Q: The target is ribose-5-phosphate isomerase A from Actinomycetota, with the sequence MDAHETEKIVAARSAARAVEDGMIVGLGTGSTVAHFLTELAERRPQRLRCVATSPGTEAAARRLGLPVETFDRLERLDLAVDGADQVSPELWLVKGGGGAHAREKVAAAAAERFVVIVGSDKLVEKIVPPIPLELMPFGLLATLRRLSSLGELARREAPATPDGNVLVDLLGRVDDPAALARELDAVPGVIAHGIFPADLVSEVLIGKPDGSVERRSAAAQR

The starting minibinder is SEADDIIDMLFFGLPKFKGEPKSEKEKEAYIEVQPIAILYVFAVGDAKTEKEEKKAKKELKKKLEKADKRYGGDNEMIKFYLDFLNN

Here is the predicted structure of the unmutated complex.
Amino acid sequence: MDAHETEKIVAARSAARAVEDGMIVGLGTGSTVAHFLTELAERRPQRLRCVATSPGTEAAARRLGLPVETFDRLERLDLAVDGADQVSPELWLVKGGGGAHAREKVAAAAAERFVVIVGSDKLVEKIVPPIPLELMPFGLLATLRRLSSLGELARREAPATPDGNVLVDLLGRVDDPAALARELDAVPGVIAHGIFPADLVSEVLIGKPDGSVERRSAAAQR
Amino acid sequence: SEADDIIDMLFFGLPKFKGEPKSEKEKEAYIEVQPIAILYVFAVGDAKTEKEEKKAKKELKKKLEKADKRYGGDNEMIKFYLDFLNN
Repeated sequence: MDAHETEKIVAARSAARAVEDGMIVGLGTGSTVAHFLTELAERRPQRLRCVATSPGTEAAARRLGLPVETFDRLERLDLAVDGADQVSPELWLVKGGGGAHAREKVAAAAAERFVVIVGSDKLVEKIVPPIPLELMPFGLLATLRRLSSLGELARREAPATPDGNVLVDLLGRVDDPAALARELDAVPGVIAHGIFPADLVSEVLIGKPDGSVERRSAAAQR
Repeated sequence: SEADDIIDMLFFGLPKFKGEPKSEKEKEAYIEVQPIAILYVFAVGDAKTEKEEKKAKKELKKKLEKADKRYGGDNEMIKFYLDFLNN
């Protein structure tokens, strides 16, 4: 087993230990979450309830026997567990390489705790492009024109998201992620973007090549 | 059962391996391979086209062939999945 896979496993295992009986858990996407689902299913917490952030997450969780239900009737989650494409020193994230970031952000915001699991290769000194965007198809060209002042845009050759939206990457330099996030939040037609603010993040669990887990949180950094 | 395997094939595109590891080496292979199978189920569940499904199958096969070499070519779980992929 290579060092990258070991890092994912140890981070995922650490997150799985945080799941308690009776929790409602939001399940992210990606290969690190696949390890988390496997670890969680091995533990088999009692009265667990799960919400998936993509059809693939739902299928994987159901195959493992994890009880998945719709988010339509829930107002909150106890815990959300997900990976990230980038983690800054200030615990800002970039997500959306897999195209599920709109639903992932909803789950993260609804959770009492949002725990991020990554290998060490996801740590960056500062956030860099691409910044994934999820755009409404209505008025897409007008929305793209408005966004063009922020940098070069590249449309993905990907199917519509589960919510029917279009995936686009913003390739411009990211000098101030908070300012960019505020600008993106203000553009009509932008359903979601890949910048996850640090105040959503309860903890980041970082698997290391030596098999240890580094923990970062806003409380520990203060 | 054979019925459970058919249901898994119809809904997830990958039957479940139901054997248990007999040795520490087999336990290590199980830990490495089970998430690979789950990642494939992720990919198929999110796939919208036959091209995307074919890509997921190719990636699964590639990862399993690497694991097969690492674990000596005689691991039951790896052989189970490779046999499925080659038929």

A: Every structure and binding effect discussed here is computed, not measured.

Q: The first trial is F42M, in the binder's second helix. The starting design has no reliably modelled position on the target, so F42's contacts are unknown. Does the replacement reduce predicted affinity?

A: No, it raises it greatly. M42 nestles against target T29, A34, G56, T57 and A60. A flexible methionine probably fits among these small residues better than a rigid ring. This variant becomes the parent sequence.

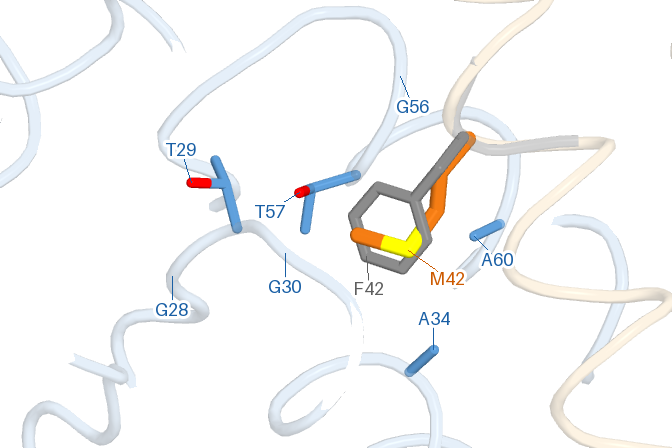
F42M, with the old side chain gray, the new one orange, and target residues including T29, A34, G56 and T57 blue. Only one of the repeated predictions is pictured each time, with dashes for its possible hydrogen bonds; the discussion ignores those that don't recur across predictions.

Q: P15, in the binder's first helix, makes a backbone hydrogen bond to target R63. What affinity change is expected for P15A?

A: An increase. A15 has no lasting target contact, but binder I7 and F11 now lie against target R63, and binder D8 forms a salt bridge with it. Binder F12 leaves target A59, R62 and R63. Removing proline may let the helix settle differently. P15A joins the parent sequence.

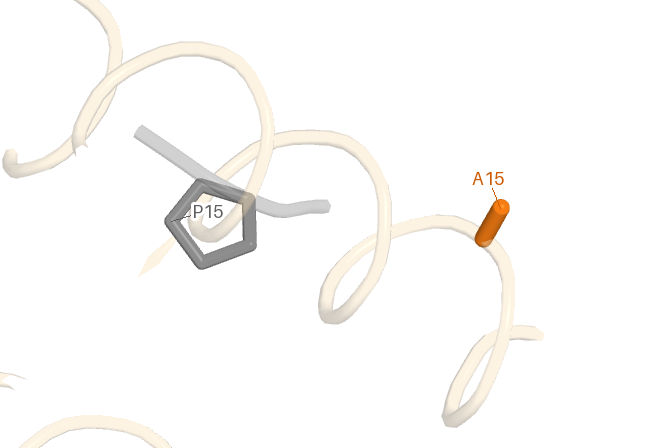
P15A, with the old binder overlaid on the new pose and no target residue near enough to draw.

Q: Binder E28, in the second helix, hydrogen-bonds to the backbone of target M1. Does E28M make the modelled association less stable?

A: No, stability is about the same. M28 only grazes target M1, suggesting that the hydrogen bond contributes little. The parent sequence keeps E28.

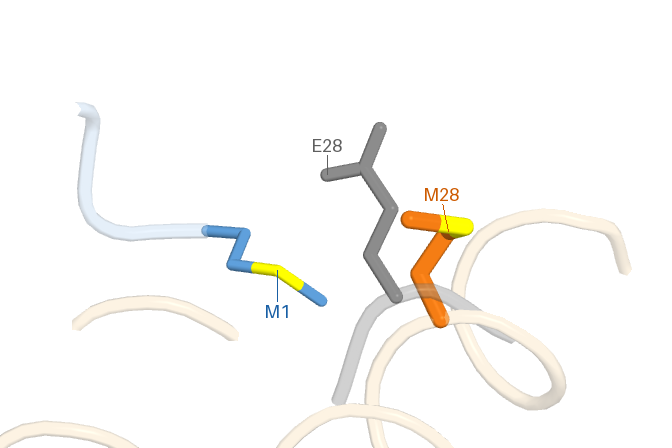
E28M beside target M1.

Q: Next is A3P/P35G/K48Q. In the binder, first-helix A3 has no persistent target contact, second-helix P35 rests on target H35, and loop residue K48 touches target P159 and hydrogen-bonds to the backbone of A160 and T161. Should I expect binding to stay intact, or change?

A: Expect a change for the better. P3 still has no persistent contact, G35 skims target A34 and H35, and Q48 keeps target P159 and A160 but loses T161. Binder E28, I31 and I38 gain packing on target M1, I9 and T38, respectively, while binder E32 leaves target M1 and binder M42 leaves target A60. Losing the proline may reseat the second helix, but no replacement can be credited individually. All three enter the parent sequence.

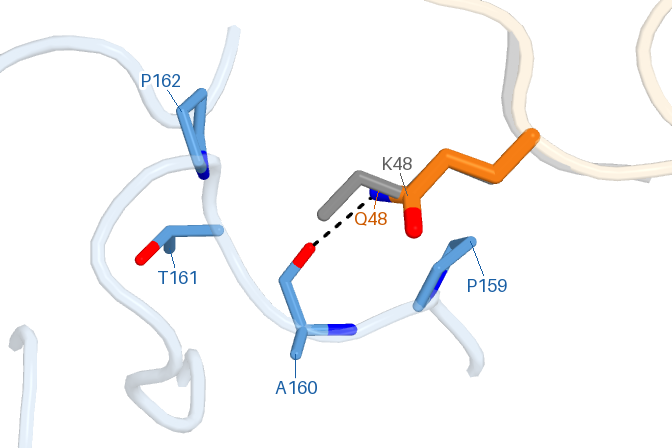
K48Q beside target P159, A160, T161 and P162.

Q: Binder F11, in the first helix, lies against target R63 and L64. In the second, E28 touches and hydrogen-bonds to target M1, and M42 contacts target T29, A34, G56 and T57. Would F11L/E28K/M42L strengthen the predicted grip?

A: No, it weakens it greatly. L11 keeps the same partners, K28 loses target M1, and L42 contacts target G30 and A34. The binder shifts, gaining a salt bridge from its D4 to target R63 but losing, among other contacts, its I38's packing on target L64. Branched leucine may not reach where methionine does, though the other replacements could share the blame. The parent sequence stands.

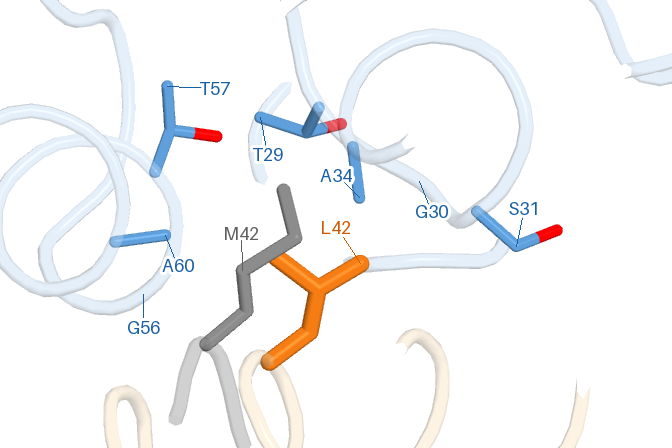
M42L among target T29, G30, A34, G56 and T57.

Q: Now F11W/I31F/G45R. Binder F11 rests on target R63 and L64; in the second helix, I31 contacts target M1 and I9, and G45 brushes target P55, G56 and A59. Does this set reduce predicted affinity?

A: Yes, by a large margin. W11 retains its partners, F31 merely grazes target E42, and R45 lies on target A59, close to target R63. Binder E28 also loses its hydrogen bond. Lost hydrophobic packing and repulsion between the arginines are plausible causes, but this trial cannot separate them. None of the set is kept.

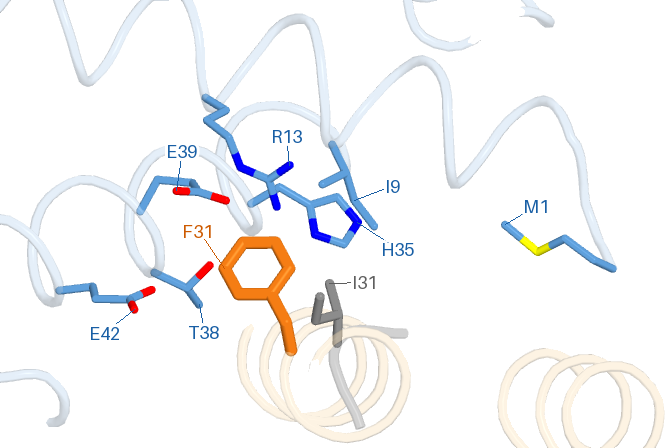
I31F with target residues including M1, I9 and E42.

Q: E52, in the binder's third helix, sits against target P159. What is the expected affinity change for E52I?

A: None to speak of. I52 touches the same proline, so a more hydrophobic side chain apparently adds little here. The parent sequence retains E52.

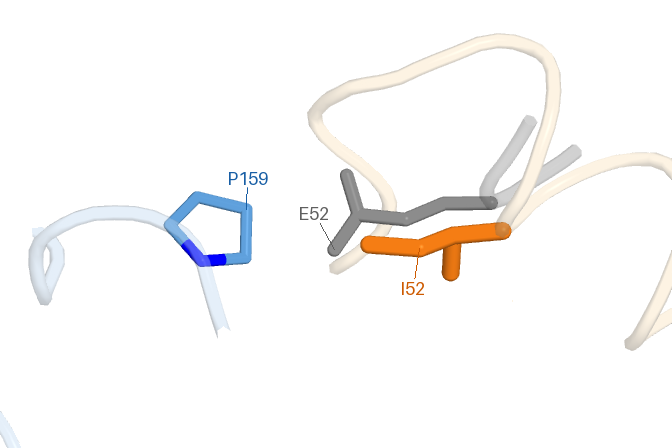
E52I next to target P159.

Q: E28D shortens the binder side chain that touches target M1 and hydrogen-bonds to its backbone. Is the association predicted to become less stable?

A: No, it is about as stable as before. D28 keeps the packing without the hydrogen bond, which again looks dispensable. E28 stays.

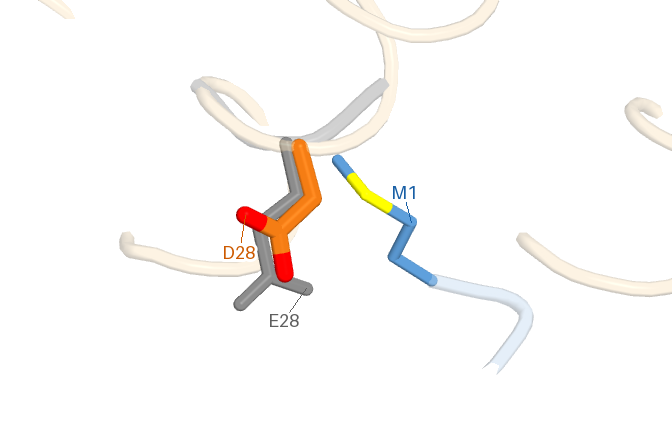
E28D alongside target M1.

Q: The binder's loop residue Q48 meets target P159 and hydrogen-bonds to the backbone of A160. Should I expect Q48R to preserve binding or alter it?

A: It is predicted to leave binding intact. R48 makes the same contacts, probably because either side chain can lie along the proline and donate a hydrogen bond. The parent sequence keeps Q48.

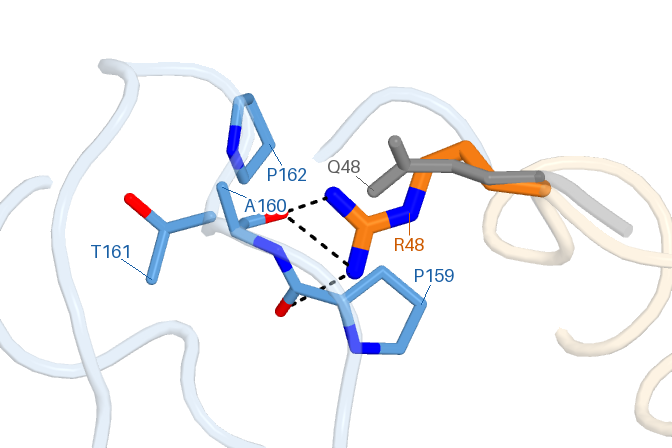
Q48R near the target stretch from P159 to P162.

Q: Binder G45, in the second helix, makes only glancing contact with target P55, G56 and A59. Would G45V tighten the modelled grip?

A: No, it weakens it, even though V45 now presses on those same residues. The space may be too tight for a branched side chain, so added contact need not mean a better fit. G45 stays.

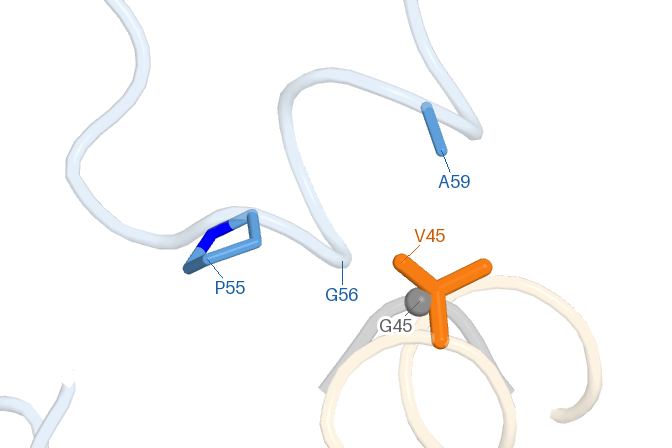
G45V facing target P55, G56 and A59.

Q: Binder I38, in the same helix, fits against target A34, T38 and L64. Does I38H lower the computed affinity?

A: Yes, it lowers it. H38 keeps target T38 and L64 but loses A34. Binder I7 and D8 let go of target R63, and binder E28 loses its hydrogen bond. New salt bridges, from binder K51 and K63 to target E157 and E5, do not compensate. A polar ring likely suits this largely nonpolar patch less well. I38 is retained.

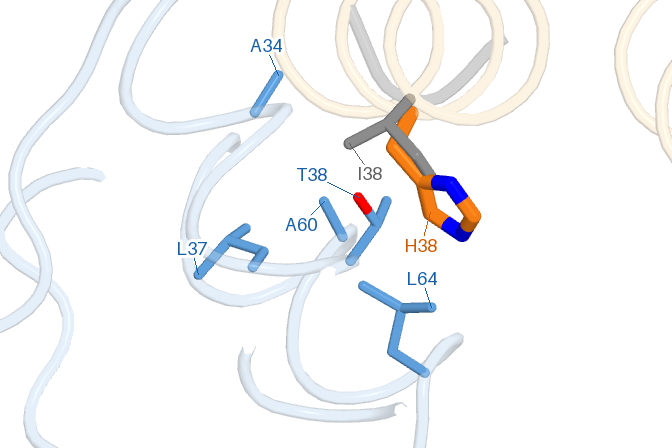
I38H amid target A34, L37, T38, A60 and L64.

Q: The binder's second-helix I31 touches target M1 and I9. What affinity change is predicted for I31T?

A: Hardly any. T31 loses target M1 but still meets I9, so a smaller side chain with similar branching seems sufficient. The parent sequence is unchanged.

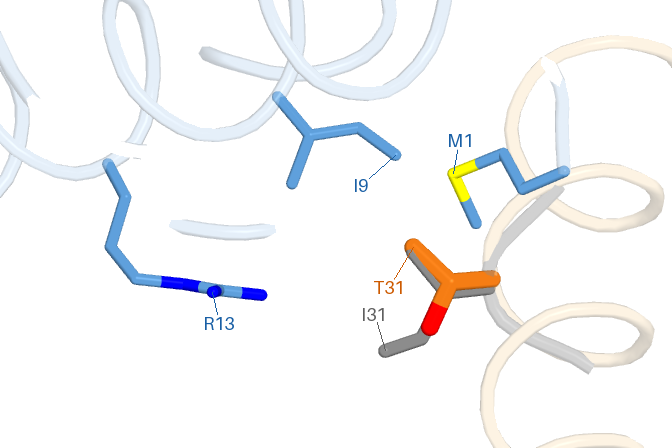
I31T with target M1, I9 and R13.

Q: Binder L39, also in the second helix, leans on target S31. Does L39Y destabilize the modelled complex?

A: No, stability stays about level. Y39 spans target G30 and S31, and binder M42 picks up target V33. There appears to be room for a ring, but little reward. L39 remains.

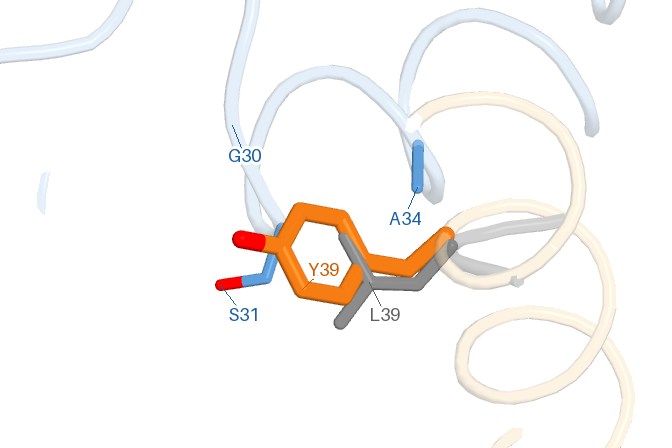
L39Y beside target G30, S31 and A34.

Q: E28R reverses the charge of the binder residue that rests on and hydrogen-bonds to target M1. Should I expect binding to hold, or change?

A: Expect it to hold. R28 still lies against target M1, without the hydrogen bond. Charge seems unimportant here, hinting that E28K is not the main problem in F11L/E28K/M42L. The parent sequence keeps E28.

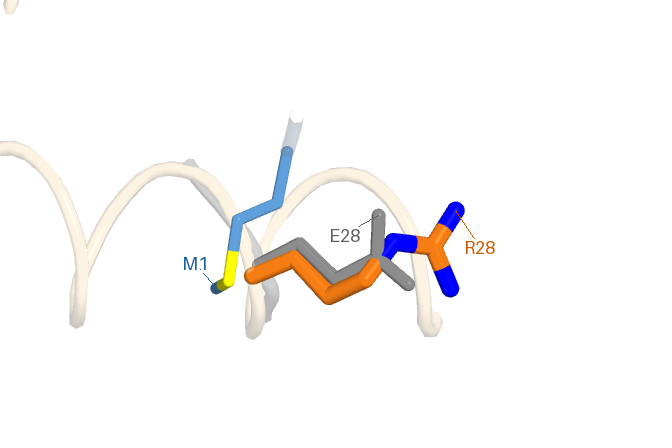
E28R next to target M1.

Q: Would L39T, shrinking the binder side chain that meets target S31, strengthen the predicted grip?

A: No, it stays roughly where it was. T39 only brushes target S31 and A34, while binder M42 gains target G30. Packing at position 39 seems to matter little, and the replacement is not kept.

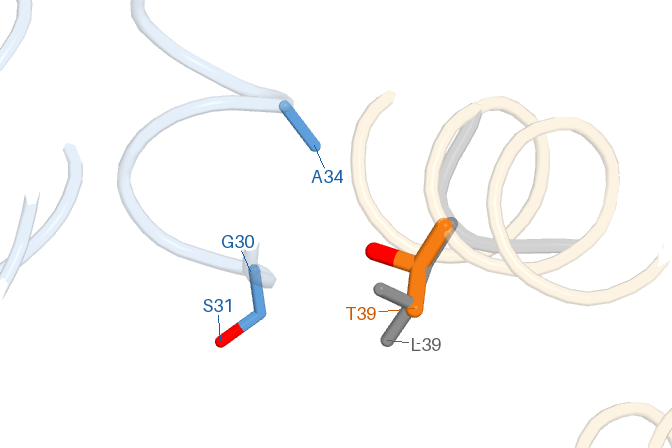
L39T near target G30, S31 and A34.

Q: Which design is best overall?

A: A3P/P15A/P35G/F42M/K48Q, predicted to bind far better than the start, with a confidently modelled interface. Its sequence is SEPDDIIDMLFFGLAKFKGEPKSEKEKEAYIEVQGIAILYVMAVGDAQTEKEEKKAKKELKKKLEKADKRYGGDNEMIKFYLDFLNN

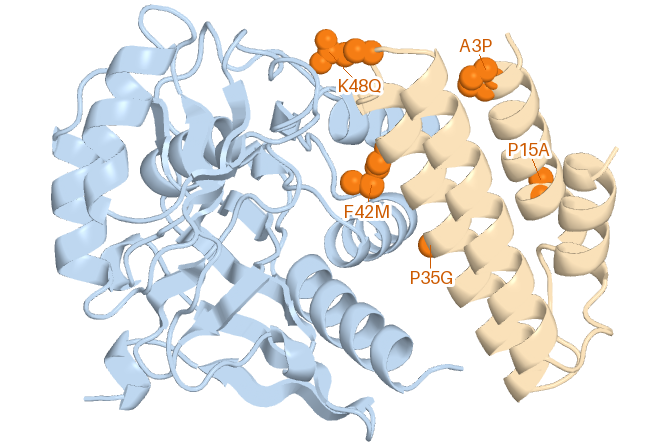
The final complex, with the target pale blue, the binder pale orange, and side chains that differ from the start as orange spheres.

Q: What does this target want from a binder?

A: The predictions favor a helix that fits closely against the target's small residues. That means methionine at binder position 42, reaching target T29, A34, G56 and T57; a nonpolar side chain such as isoleucine at 38, against target A34, T38 and L64; and glycine at 45, where room seems scarce.

They also favor alanine over proline at binder position 15, with binder I7, D8 and F11 gathered around target R63 to offer both packing and an opposite charge. Binder P3, G35 and Q48 are supported only as a group, and arginine serves about as well at 48. Binder positions 28, 39 and 52 tolerate the single replacements tried, and 31 accepts threonine.

The predictions argue against histidine at 38 and valine at 45. Leucine at 42, phenylalanine at 31 and a positive charge at 45 near target R63 are also suspect, though each appears only alongside other replacements.